Fitting a minibinder to a STAS/SEC14 domain

A glycine sits partway along a helix of the target, leaving a gap among the leucine, methionine and arginine side chains around it. The target is a STAS/SEC14 domain-containing protein from Actinomycetota, and a 71-residue minibinder lies against this helix. All structures and outcomes here are computed predictions, not laboratory measurements.

Target sequence: MRCEWLEENGLRFLCVDYRGGLSKDEMLTLLEQQVGEVEAAGHGARVLILVDPNDRPHPDFLDAVKHAYRERMDPAGAKVAFVGVSGIGRSVVRGLQLMAGGLGALAFPARDKALEYLAR

Starting binder: DAFAEARRLFNEAVRRLEAGEKTVDVTVPIPGEPGKTASARLTLEKARILADDDLTDEELEFLIKNFFTPN

This is the structural model for those sequences.
């Protein structure tokens, strides 16, 4: 399952796995599943996002991420941690920080660091 | 060049925000697109992200092209 709720060390979080060479349409479908689960949780969902990017994302997906974050993820109070970000993907995370007035998205070198952040 | 000018404007924005302005509007050249500019309204937190010394030119270009408003 690429989008599922997990629990580790008392922390309940949504794990969303974008790895494995997904097509643009598969990534857009997964994004909608992610946002739907965050909204269904009410407010303050903790989200772990696993990525495997080496280059700039497709413009359509980038646009969808920007809209989803601004209009749905941030208003739902989502706290987001990215793992696997490299190269230009780091700039996507920084760009999301530029859009929002508060903290809600950070990138981490490892899963355990991301989960520590989400637990705070 | 476009990167040097953008970085200068972001550093100036940080100084103005630290001095008490609530937001600063910046207009910067779009790297690789002569004569074109893009704009953003910056809070202190956002200006510090853009003024960060460890941003590469590639990262800065990506941010300007994808997260600023083209003019």
């Amino acid at each position: 399952m690429r989008c599922e709720w997990l629990e580790e060390n008392g922390l309940r979080f949504l794990c969303v796995d974008y790895r494995g060479g997904l097509s643009k349409d598969e990534m857009l479908t997964l994004l909608e599943q992610q946002v739907g689960e965050v909204e269904a949780a009410g407010h303050g969902a903790r989200v772990l996002i696993l990525v495997d990017p080496n280059d700039r994302p497709h413009p359509d997906f980038l646009d969808a991420v920007k809209h989803a974050y601004r209009e749905r993820m941030d208003p739902a109070g989502a706290k987001v941690a990215f793992v696997g970000v490299s190269g230009i993907g780091r700039s996507v995370v920084r760009g999301l920080q530029l859009m929002a007035g508060g903290l809600g998205a950070l990138a981490f070198p490892a899963r355990d660091k991301a989960l520590e952040y989400l637990a705070r | 060049d476009a990167f040097a000018e953008a970085r200068r404007l972001f550093n100036e924005a940080v100084r103005r925000l630290e001095a008490g302005e609530k937001t600063v509007d910046v207009t910067v050249p779009i790297p690789g697109e002569p004569g074109k500019t893009a704009s953003a309204r910056l809070t202190l937190e956002k200006a510090r992200i853009l003024a960060d010394d460890d941003l590469t030119d590639e990262e800065l270009e990506f941010l300007i092209k994808n997260f600023f408003t083209p003019n």

That glycine is target Gly95. Target residues are always identified as such, and all others belong to the binder. Each trial mutates the parent, meaning the best design so far, and is compared with it.

Problem 1. In the binder's second helix, Glu45 grazes target Leu103, while Lys46 rests on target Leu98 and hydrogen-bonds to its backbone. Would Glu45Ala/Lys46Gly be predicted to bind more weakly than the starting design, or more strongly?

Solution. More strongly, by prediction, and this variant becomes the parent. Ala45 settles against target Gly102, Gly46 makes only glancing contacts, and Thr43 gains a hydrogen bond to the backbone of target Gly101. Smaller residues probably let the helix approach this glycine-rich loop, though neither mutation is tested alone.

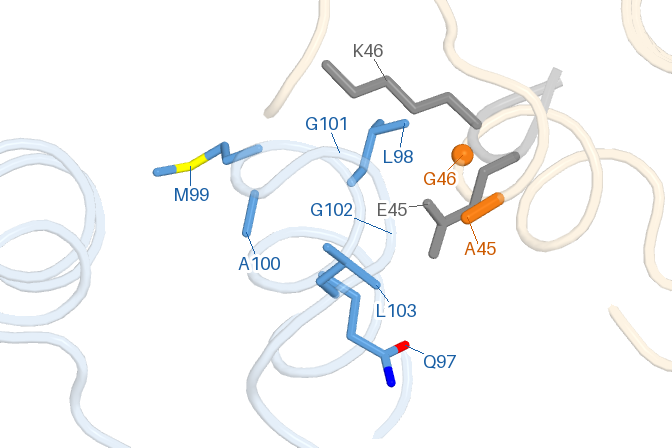
Lys46Gly and Glu45Ala near target Leu98, Gly101 and Gly102, with old side chains gray, new ones orange and target residues blue. Dashes in these pictures mark polar contacts in a single prediction; the text counts only contacts that most of the models share.

Problem 2. Asp52, in a loop, forms a salt bridge with target Arg94. Phe67, in the third helix, lies against target Lys66, Gly95 and Met99. Is predicted binding lost with Asp52Glu/Phe67Ser?

Solution. Yes, predicted binding declines sharply, and the parent stays. The variant cannot be placed reliably on the target. A ring can fill the hollow above a helical glycine, and serine is probably too small, although the longer acid may also contribute.

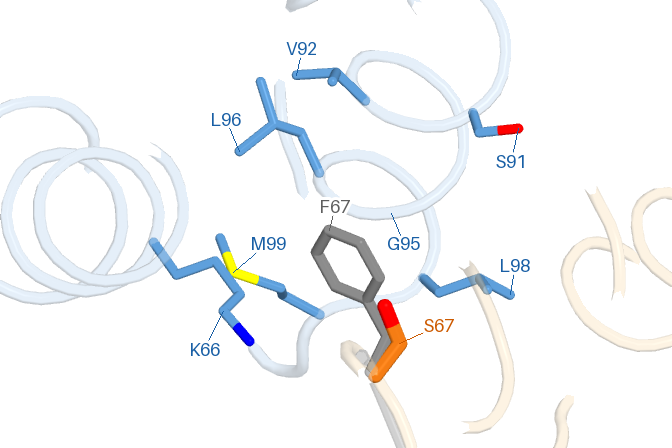
Phe67Ser beside target Lys66, Gly95 and Met99.

Problem 3. Ala45 touches target Gly102, and Phe67 covers target Gly95 and Met99. Will Ala45Val/Phe67Arg let the modelled binder engage the target more strongly?

Solution. No, it is expected to engage far less strongly, so the parent is kept. No dependable arrangement emerges. Arginine would bring positive charge to a largely nonpolar patch beside target Lys66, and valine may crowd the target's loop.

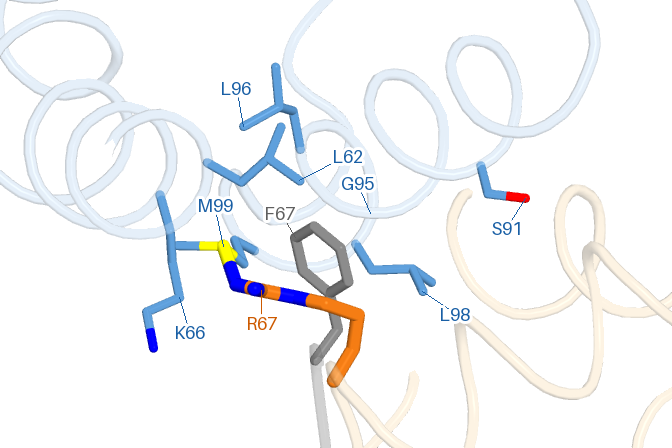
Phe67Arg among target Leu62, Lys66, Gly95 and Met99.

Problem 4. Gly46 skims target Leu98, Gly101 and Gly102, while Glu58, in the third helix, brushes target Ile88. Is Gly46Lys/Glu58Asp something I'd regret ordering, going by predicted binding?

Solution. Probably; computed binding gets worse, and the parent stands. Lys46 recovers its hold on target Leu98, but Thr43 and Ala45 lose theirs on the target's loop. Asp58 only grazes target Arg56 and Ile88. This suggests that lysine costs its neighbours more than it supplies, though the shorter acid could share the blame.

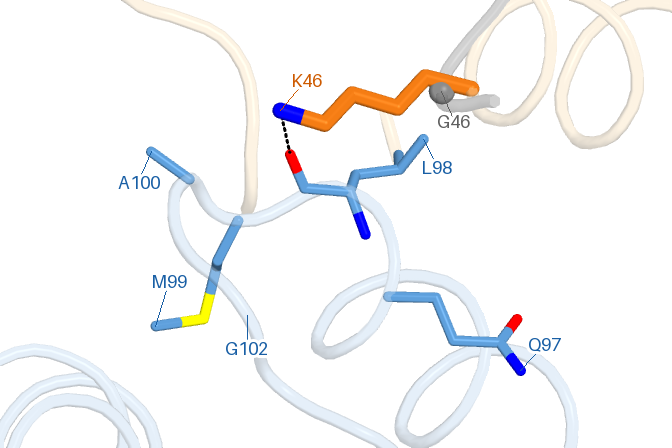
Gly46Lys next to target Gln97, Leu98 and Gly102.

Problem 5. Asp52 pairs with target Arg94, and Phe62, in the third helix, nestles among target Leu62, Ile88, Ser91 and Val92. Would Asp52Glu/Phe62Asn be expected to bind more weakly than the parent, or more strongly?

Solution. Much more weakly, the prediction says, and neither mutation is kept. Glu52 preserves the salt bridge, but Asn62 reaches only target Ile88. Glu59 and Phe67 add contacts with target Ser91 and Val92, respectively, which apparently cannot make up for uncovering a hydrophobic patch.

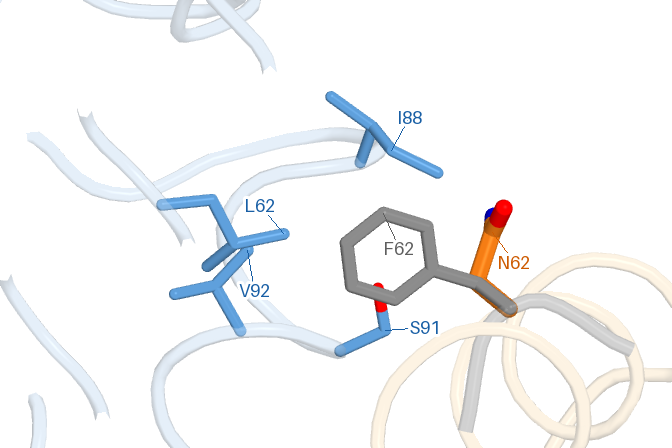
Phe62Asn facing target Leu62, Ile88, Ser91 and Val92.

Problem 6. In the third helix, Glu59 makes a salt bridge with target Arg90, and Phe62 covers the patch around target Ile88 and Val92. Is modelled binding lost with Glu59Gln/Phe62Tyr?

Solution. No, the prediction is a gain, and both mutations pass into the parent. Tyr62 keeps the ring's contacts. Gln59 trades the salt bridge for backbone-mediated hydrogen bonds with target Gly87 and Ser91. Phe67 now also reaches target Leu62 and Val92, and Asp52 leans on target Arg94. The helix seems to seat more snugly, through either mutation or both.

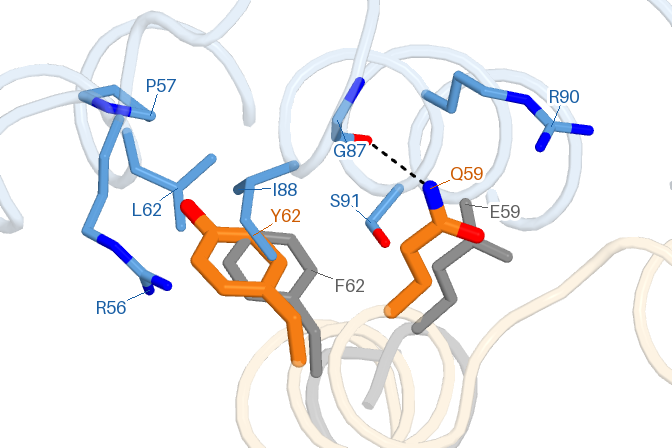
Phe62Tyr and Glu59Gln with target Gly87, Ile88, Arg90 and Ser91.

Problem 7. In the loop before the third helix, Asp54 scarcely reaches target Arg90, and Leu55 rests on target Arg94. Will Asp54Trp/Leu55Gln let the modelled binder engage the target more strongly?

Solution. No, about as strongly by prediction, so the parent is unchanged. Trp54 lies against target Arg90 and Arg94, but Gln55 finds no lasting partner. Packing also lapses between Ile49 and target Leu98, and between Asp52 and target Arg94. The gains and losses plausibly cancel.

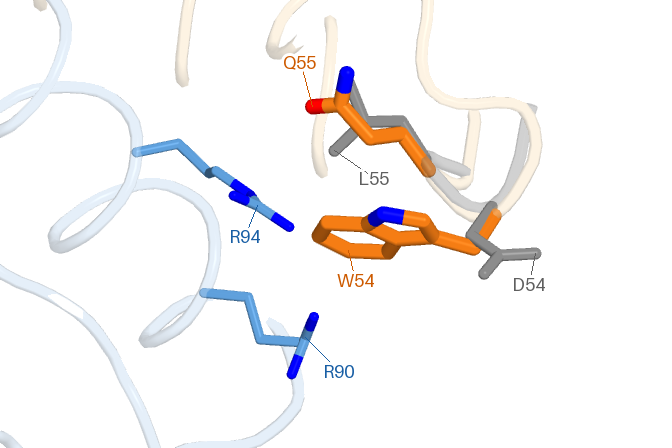
Asp54Trp and Leu55Gln beside target Arg90 and Arg94.

Problem 8. Glu58 now forms a salt bridge with target Arg56 and touches target Ile88. Phe67 contacts target Leu62, Lys66, Val92, Gly95 and Met99. Would I regret ordering Glu58Asn/Phe67Tyr, judging by computed binding?

Solution. Probably; predicted binding gets far worse, and the parent remains. There is no trustworthy complex to inspect. Tyrosine's hydroxyl may lack room or a partner in this hollow, and asparagine gives up the charge that paired with target Arg56.

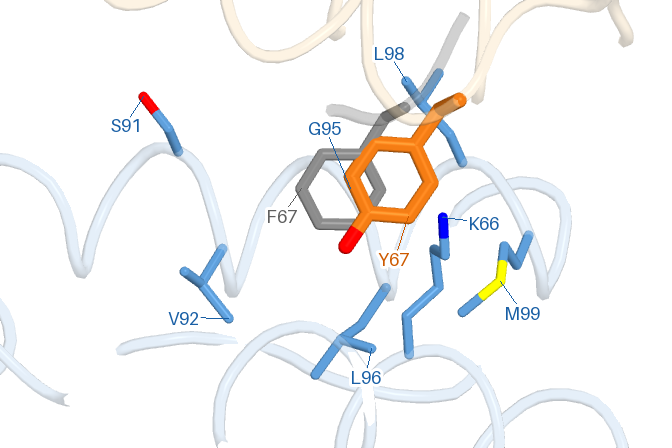
Phe67Tyr near target Val92, Gly95 and Met99.

Problem 9. Phe3, in the first helix, has no regular contact with the target. Ile49, in the second, touches target Arg94, Gln97, Leu98 and Gly102. Would Phe3Leu/Ile49Leu be predicted to bind more weakly than the parent, or more strongly?

Solution. More strongly, as computed, making this the new parent. Leu3 still has no steady partner on the target. Leu49 makes a backbone hydrogen bond with target Arg94 and keeps the other contacts, while Gln59 gains packing and a hydrogen bond with target Arg90. Leucine's different branching may suit this surface, though an indirect effect from Leu3 is possible.

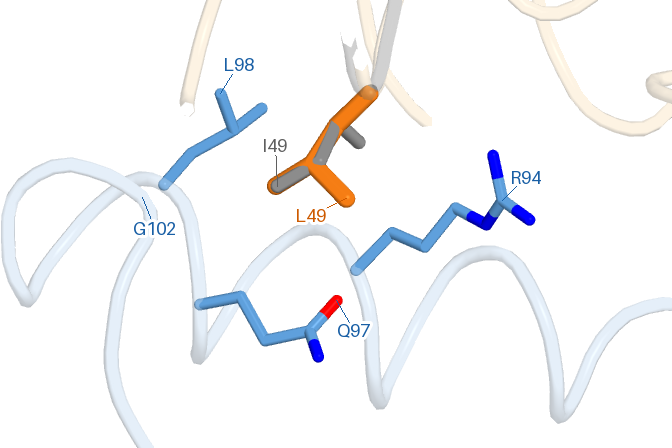
Ile49Leu against target Arg94, Gln97, Leu98 and Gly102.

Problem 10. Leu49 meets target Arg94, Gln97, Leu98 and Gly102, whereas the loop residue Thr56 has no persistent target contact. Is predicted binding lost with Leu49Ile/Thr56Asp?

Solution. Yes, it is expected to decline, and the parent is retained. Ile49 returns to its earlier packing, Asp56 stays out of steady contact, and Gln59 loses its hydrogen bond to target Arg90. Since Leu3 is still present, this supports a preference for leucine at 49, although the added charge may matter too.

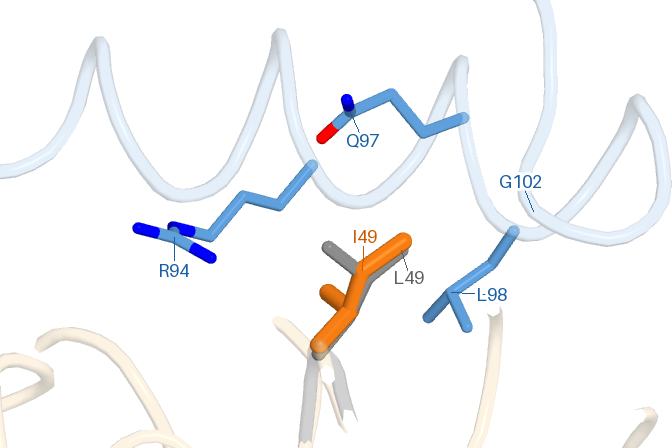
Leu49Ile beside target Arg94, Gln97, Leu98 and Gly102.

Problem 11. Leu49 sits on target Gln97 and Leu98, and Tyr62 on target Leu62, Ile88, Ser91 and Val92. Will Leu49His/Tyr62Gln let the modelled binder engage the target more strongly?

Solution. No, far less strongly in the prediction, and the variant is dropped. Its position on the target is uncertain. Both mutations put more polar side chains at packing sites, and glutamine, like asparagine earlier, probably cannot stand in for the ring at 62.

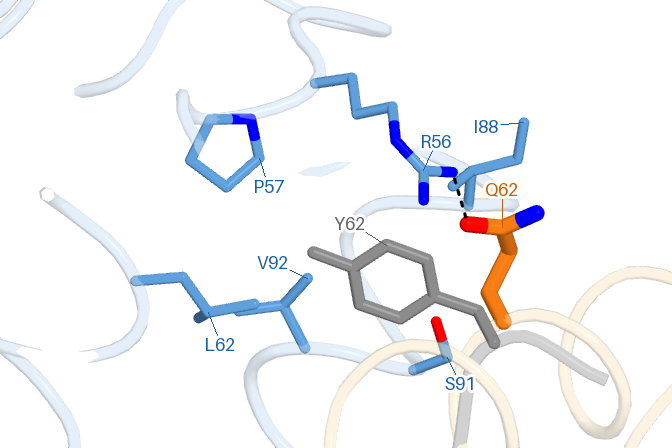
Tyr62Gln among target Leu62, Ile88, Ser91 and Val92.

Problem 12. Asp52 lies against target Arg94 and pairs with its charge, while Phe67 occupies the hollow at target Gly95. Is Asp52Glu/Phe67Ile an order I'd regret, as far as predicted binding goes?

Solution. Probably; modelled binding is much worse, and the parent holds. No convincing binding mode appears. Isoleucine is hydrophobic but branched, so the hollow may need a flat ring specifically. The recurring Asp52Glu is never tested alone and cannot be cleared.

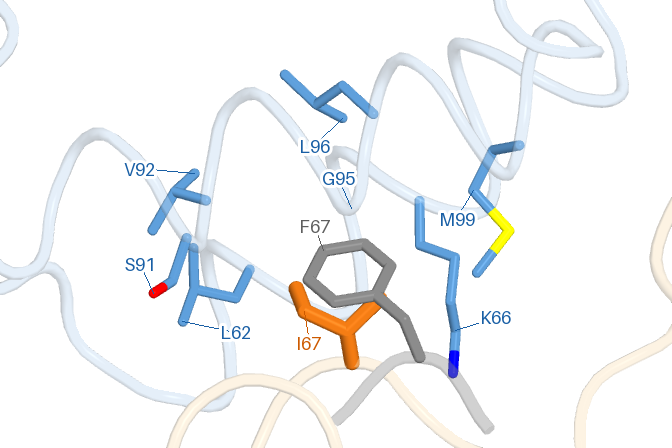
Phe67Ile facing target Leu62, Val92, Gly95 and Met99.

Problem 13. Leu63 rests on target Ser91 and Arg94, one helical turn from where Phe67 covers target Gly95. Would Leu63Gln/Phe67Ser be expected to bind more weakly than the parent, or more strongly?

Solution. Far more weakly, by prediction, so the parent carries on. The variant has no well-defined placement. Two polar replacements likely strip the third helix of much of its hydrophobic binding face.

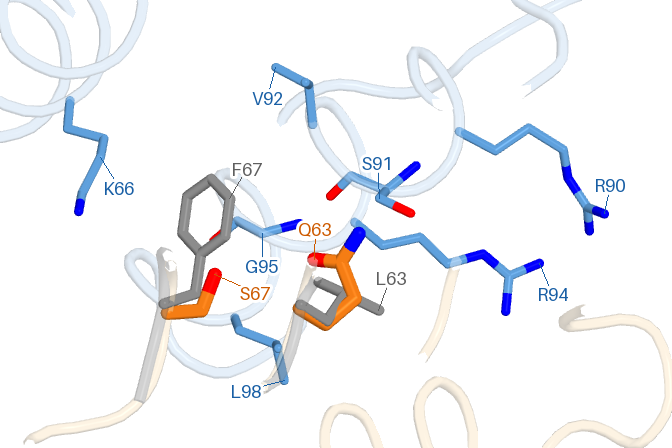
Phe67Ser and Leu63Gln near target Ser91, Arg94 and Gly95, with the variant laid onto the parent's pose.

Problem 14. Thr43, in a loop, hydrogen-bonds to the backbone of target Gly101, and Leu50, in the second helix, touches target Leu98. Is computed binding lost with Thr43Ser/Leu50Lys?

Solution. Yes, predicted binding falls steeply, and both mutations are discarded. Ser43 now bonds backbone to backbone with target Leu98, and Lys50 makes a backbone hydrogen bond with target Arg94. Phe10 reaches target Leu98 and Leu55 reaches target Arg90, but Ala45, Leu49 and Asp52 all give up interactions. The binder appears to shift, perhaps because lysine poorly replaces a leucine-to-leucine contact.

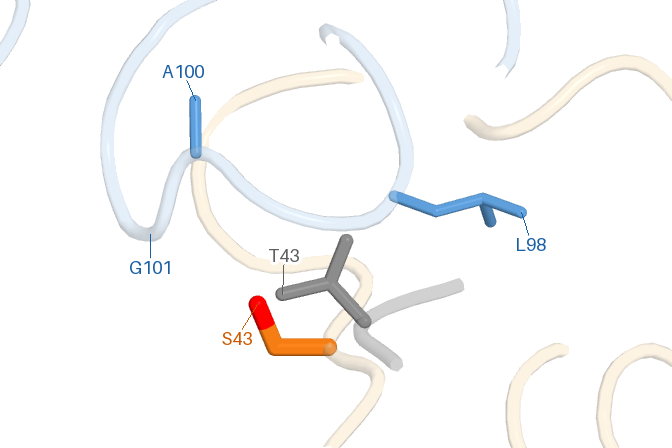
Thr43Ser by target Leu98, Ala100 and Gly101, with the parent laid onto the new pose.

Problem 15. Leu49 contacts target Arg94, Gln97, Leu98 and Gly102, and Leu63 lies on target Ser91 and Arg94. Will Leu49Val/Leu63Phe let the modelled binder engage the target more strongly?

Solution. No, much less strongly as computed, leaving the parent in place. The complex is too uncertain to read contacts from. Both replacements are hydrophobic, so shape is the likelier issue: valine may fall short, and phenylalanine may crowd the target's helix.

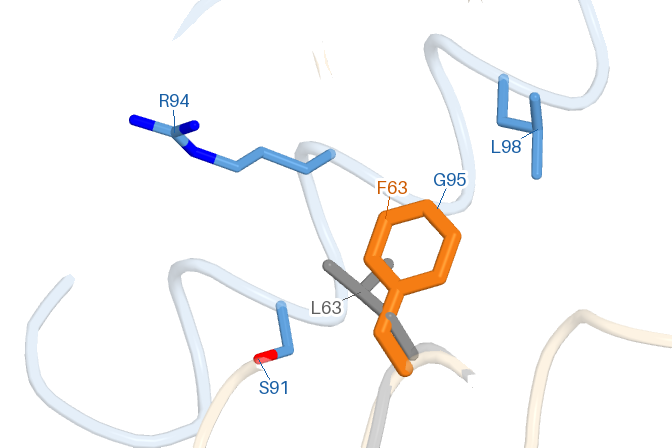
Leu63Phe next to target Ser91, Arg94, Gly95 and Leu98.

Problem 16. Ala45 touches target Gly102, and Asp54 now has a backbone hydrogen bond with target Arg90. Would I regret ordering Ala45Ile/Asp54Lys, on predicted binding?

Solution. Probably; binding is expected to worsen, and the parent stays. Ile45 still meets target Gly102, but Lys54 has no steady target contact, Gln59 lets go of target Arg90, and Leu49 leaves target Leu98. Lysine may repel the nearby target arginines, while isoleucine may prop the second helix away.

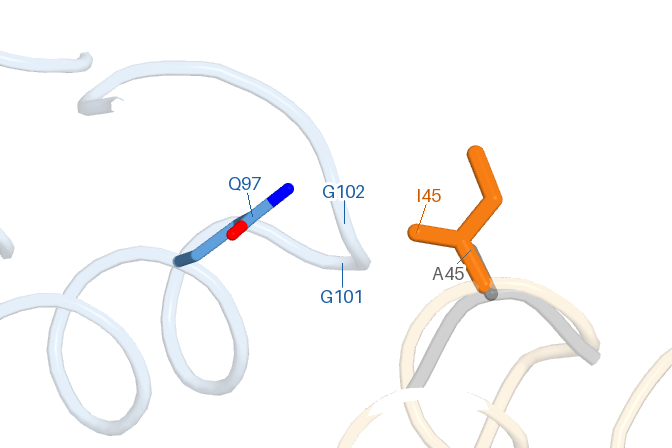
Ala45Ile beside target Gln97, Gly101 and Gly102.

Problem 17. Ala45 sits against target Gly102, and Phe67 spans target Leu62, Lys66, Val92, Gly95 and Met99. Would Ala45Leu/Phe67Gln be predicted to bind more weakly than the parent, or more strongly?

Solution. Far more weakly, according to the prediction, and the parent is kept. No reliable docking is found. A flexible amide probably cannot fill the hollow as phenylalanine does, and extra bulk at 45 may add to the cost.

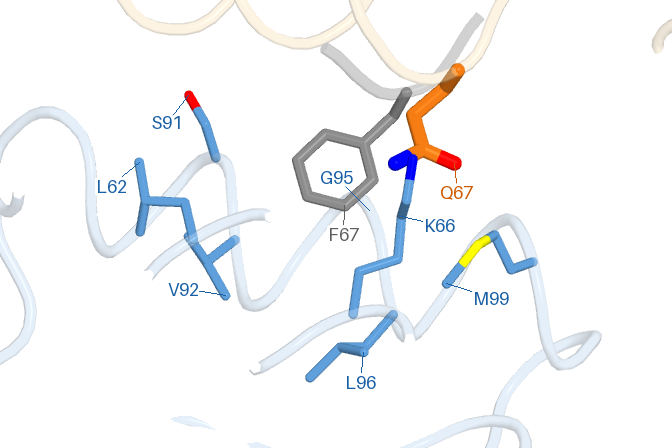
Phe67Gln among target Leu62, Lys66, Val92, Gly95 and Met99.

The best design overall comes from the ninth trial. It carries Phe3Leu/Glu45Ala/Lys46Gly/Ile49Leu/Glu59Gln/Phe62Tyr and is predicted to bind far better than the start, with a confidently modelled interface.

Final binder: DALAEARRLFNEAVRRLEAGEKTVDVTVPIPGEPGKTASARLTLAGARLLADDDLTDEQLEYLIKNFFTPN

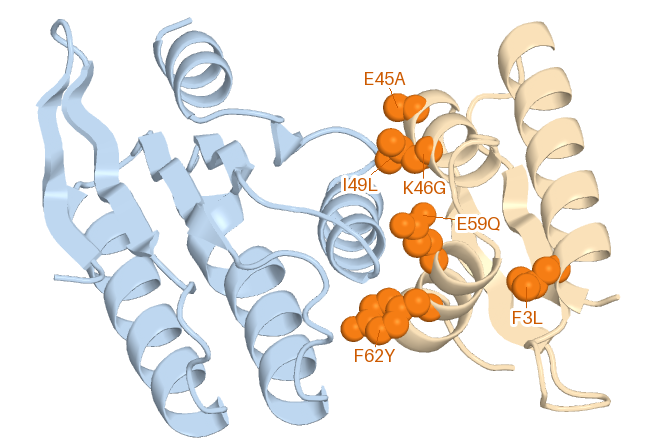
The whole final complex, with the target pale blue, the binder pale orange and side chains that differ from the start as orange spheres.

Against this target, the predictions favor a hydrophobic face on the binder's third helix: phenylalanine at 67 over target Gly95, an aromatic ring at 62 against target Ile88 and Val92, and leucine at 63. On the second helix they favor leucines at 49 and 50 around target Leu98, with small residues at 45 and 46 that appear to let Thr43 reach the target's glycine loop. At the rim, Asp52, Asp54, Glu58 and Gln59 offer acidic or amide partners near target Arg94, Arg90 and Arg56.

The predictions disfavor replacing Phe67, even with tyrosine, as well as removing the ring at 62, making the interface leucines polar, adding bulk at 45 or 46, and placing lysine near the target's arginines. Because the mutations all come in pairs, each of these preferences is an inference, best supported where different variants agree, as at 62 and 67.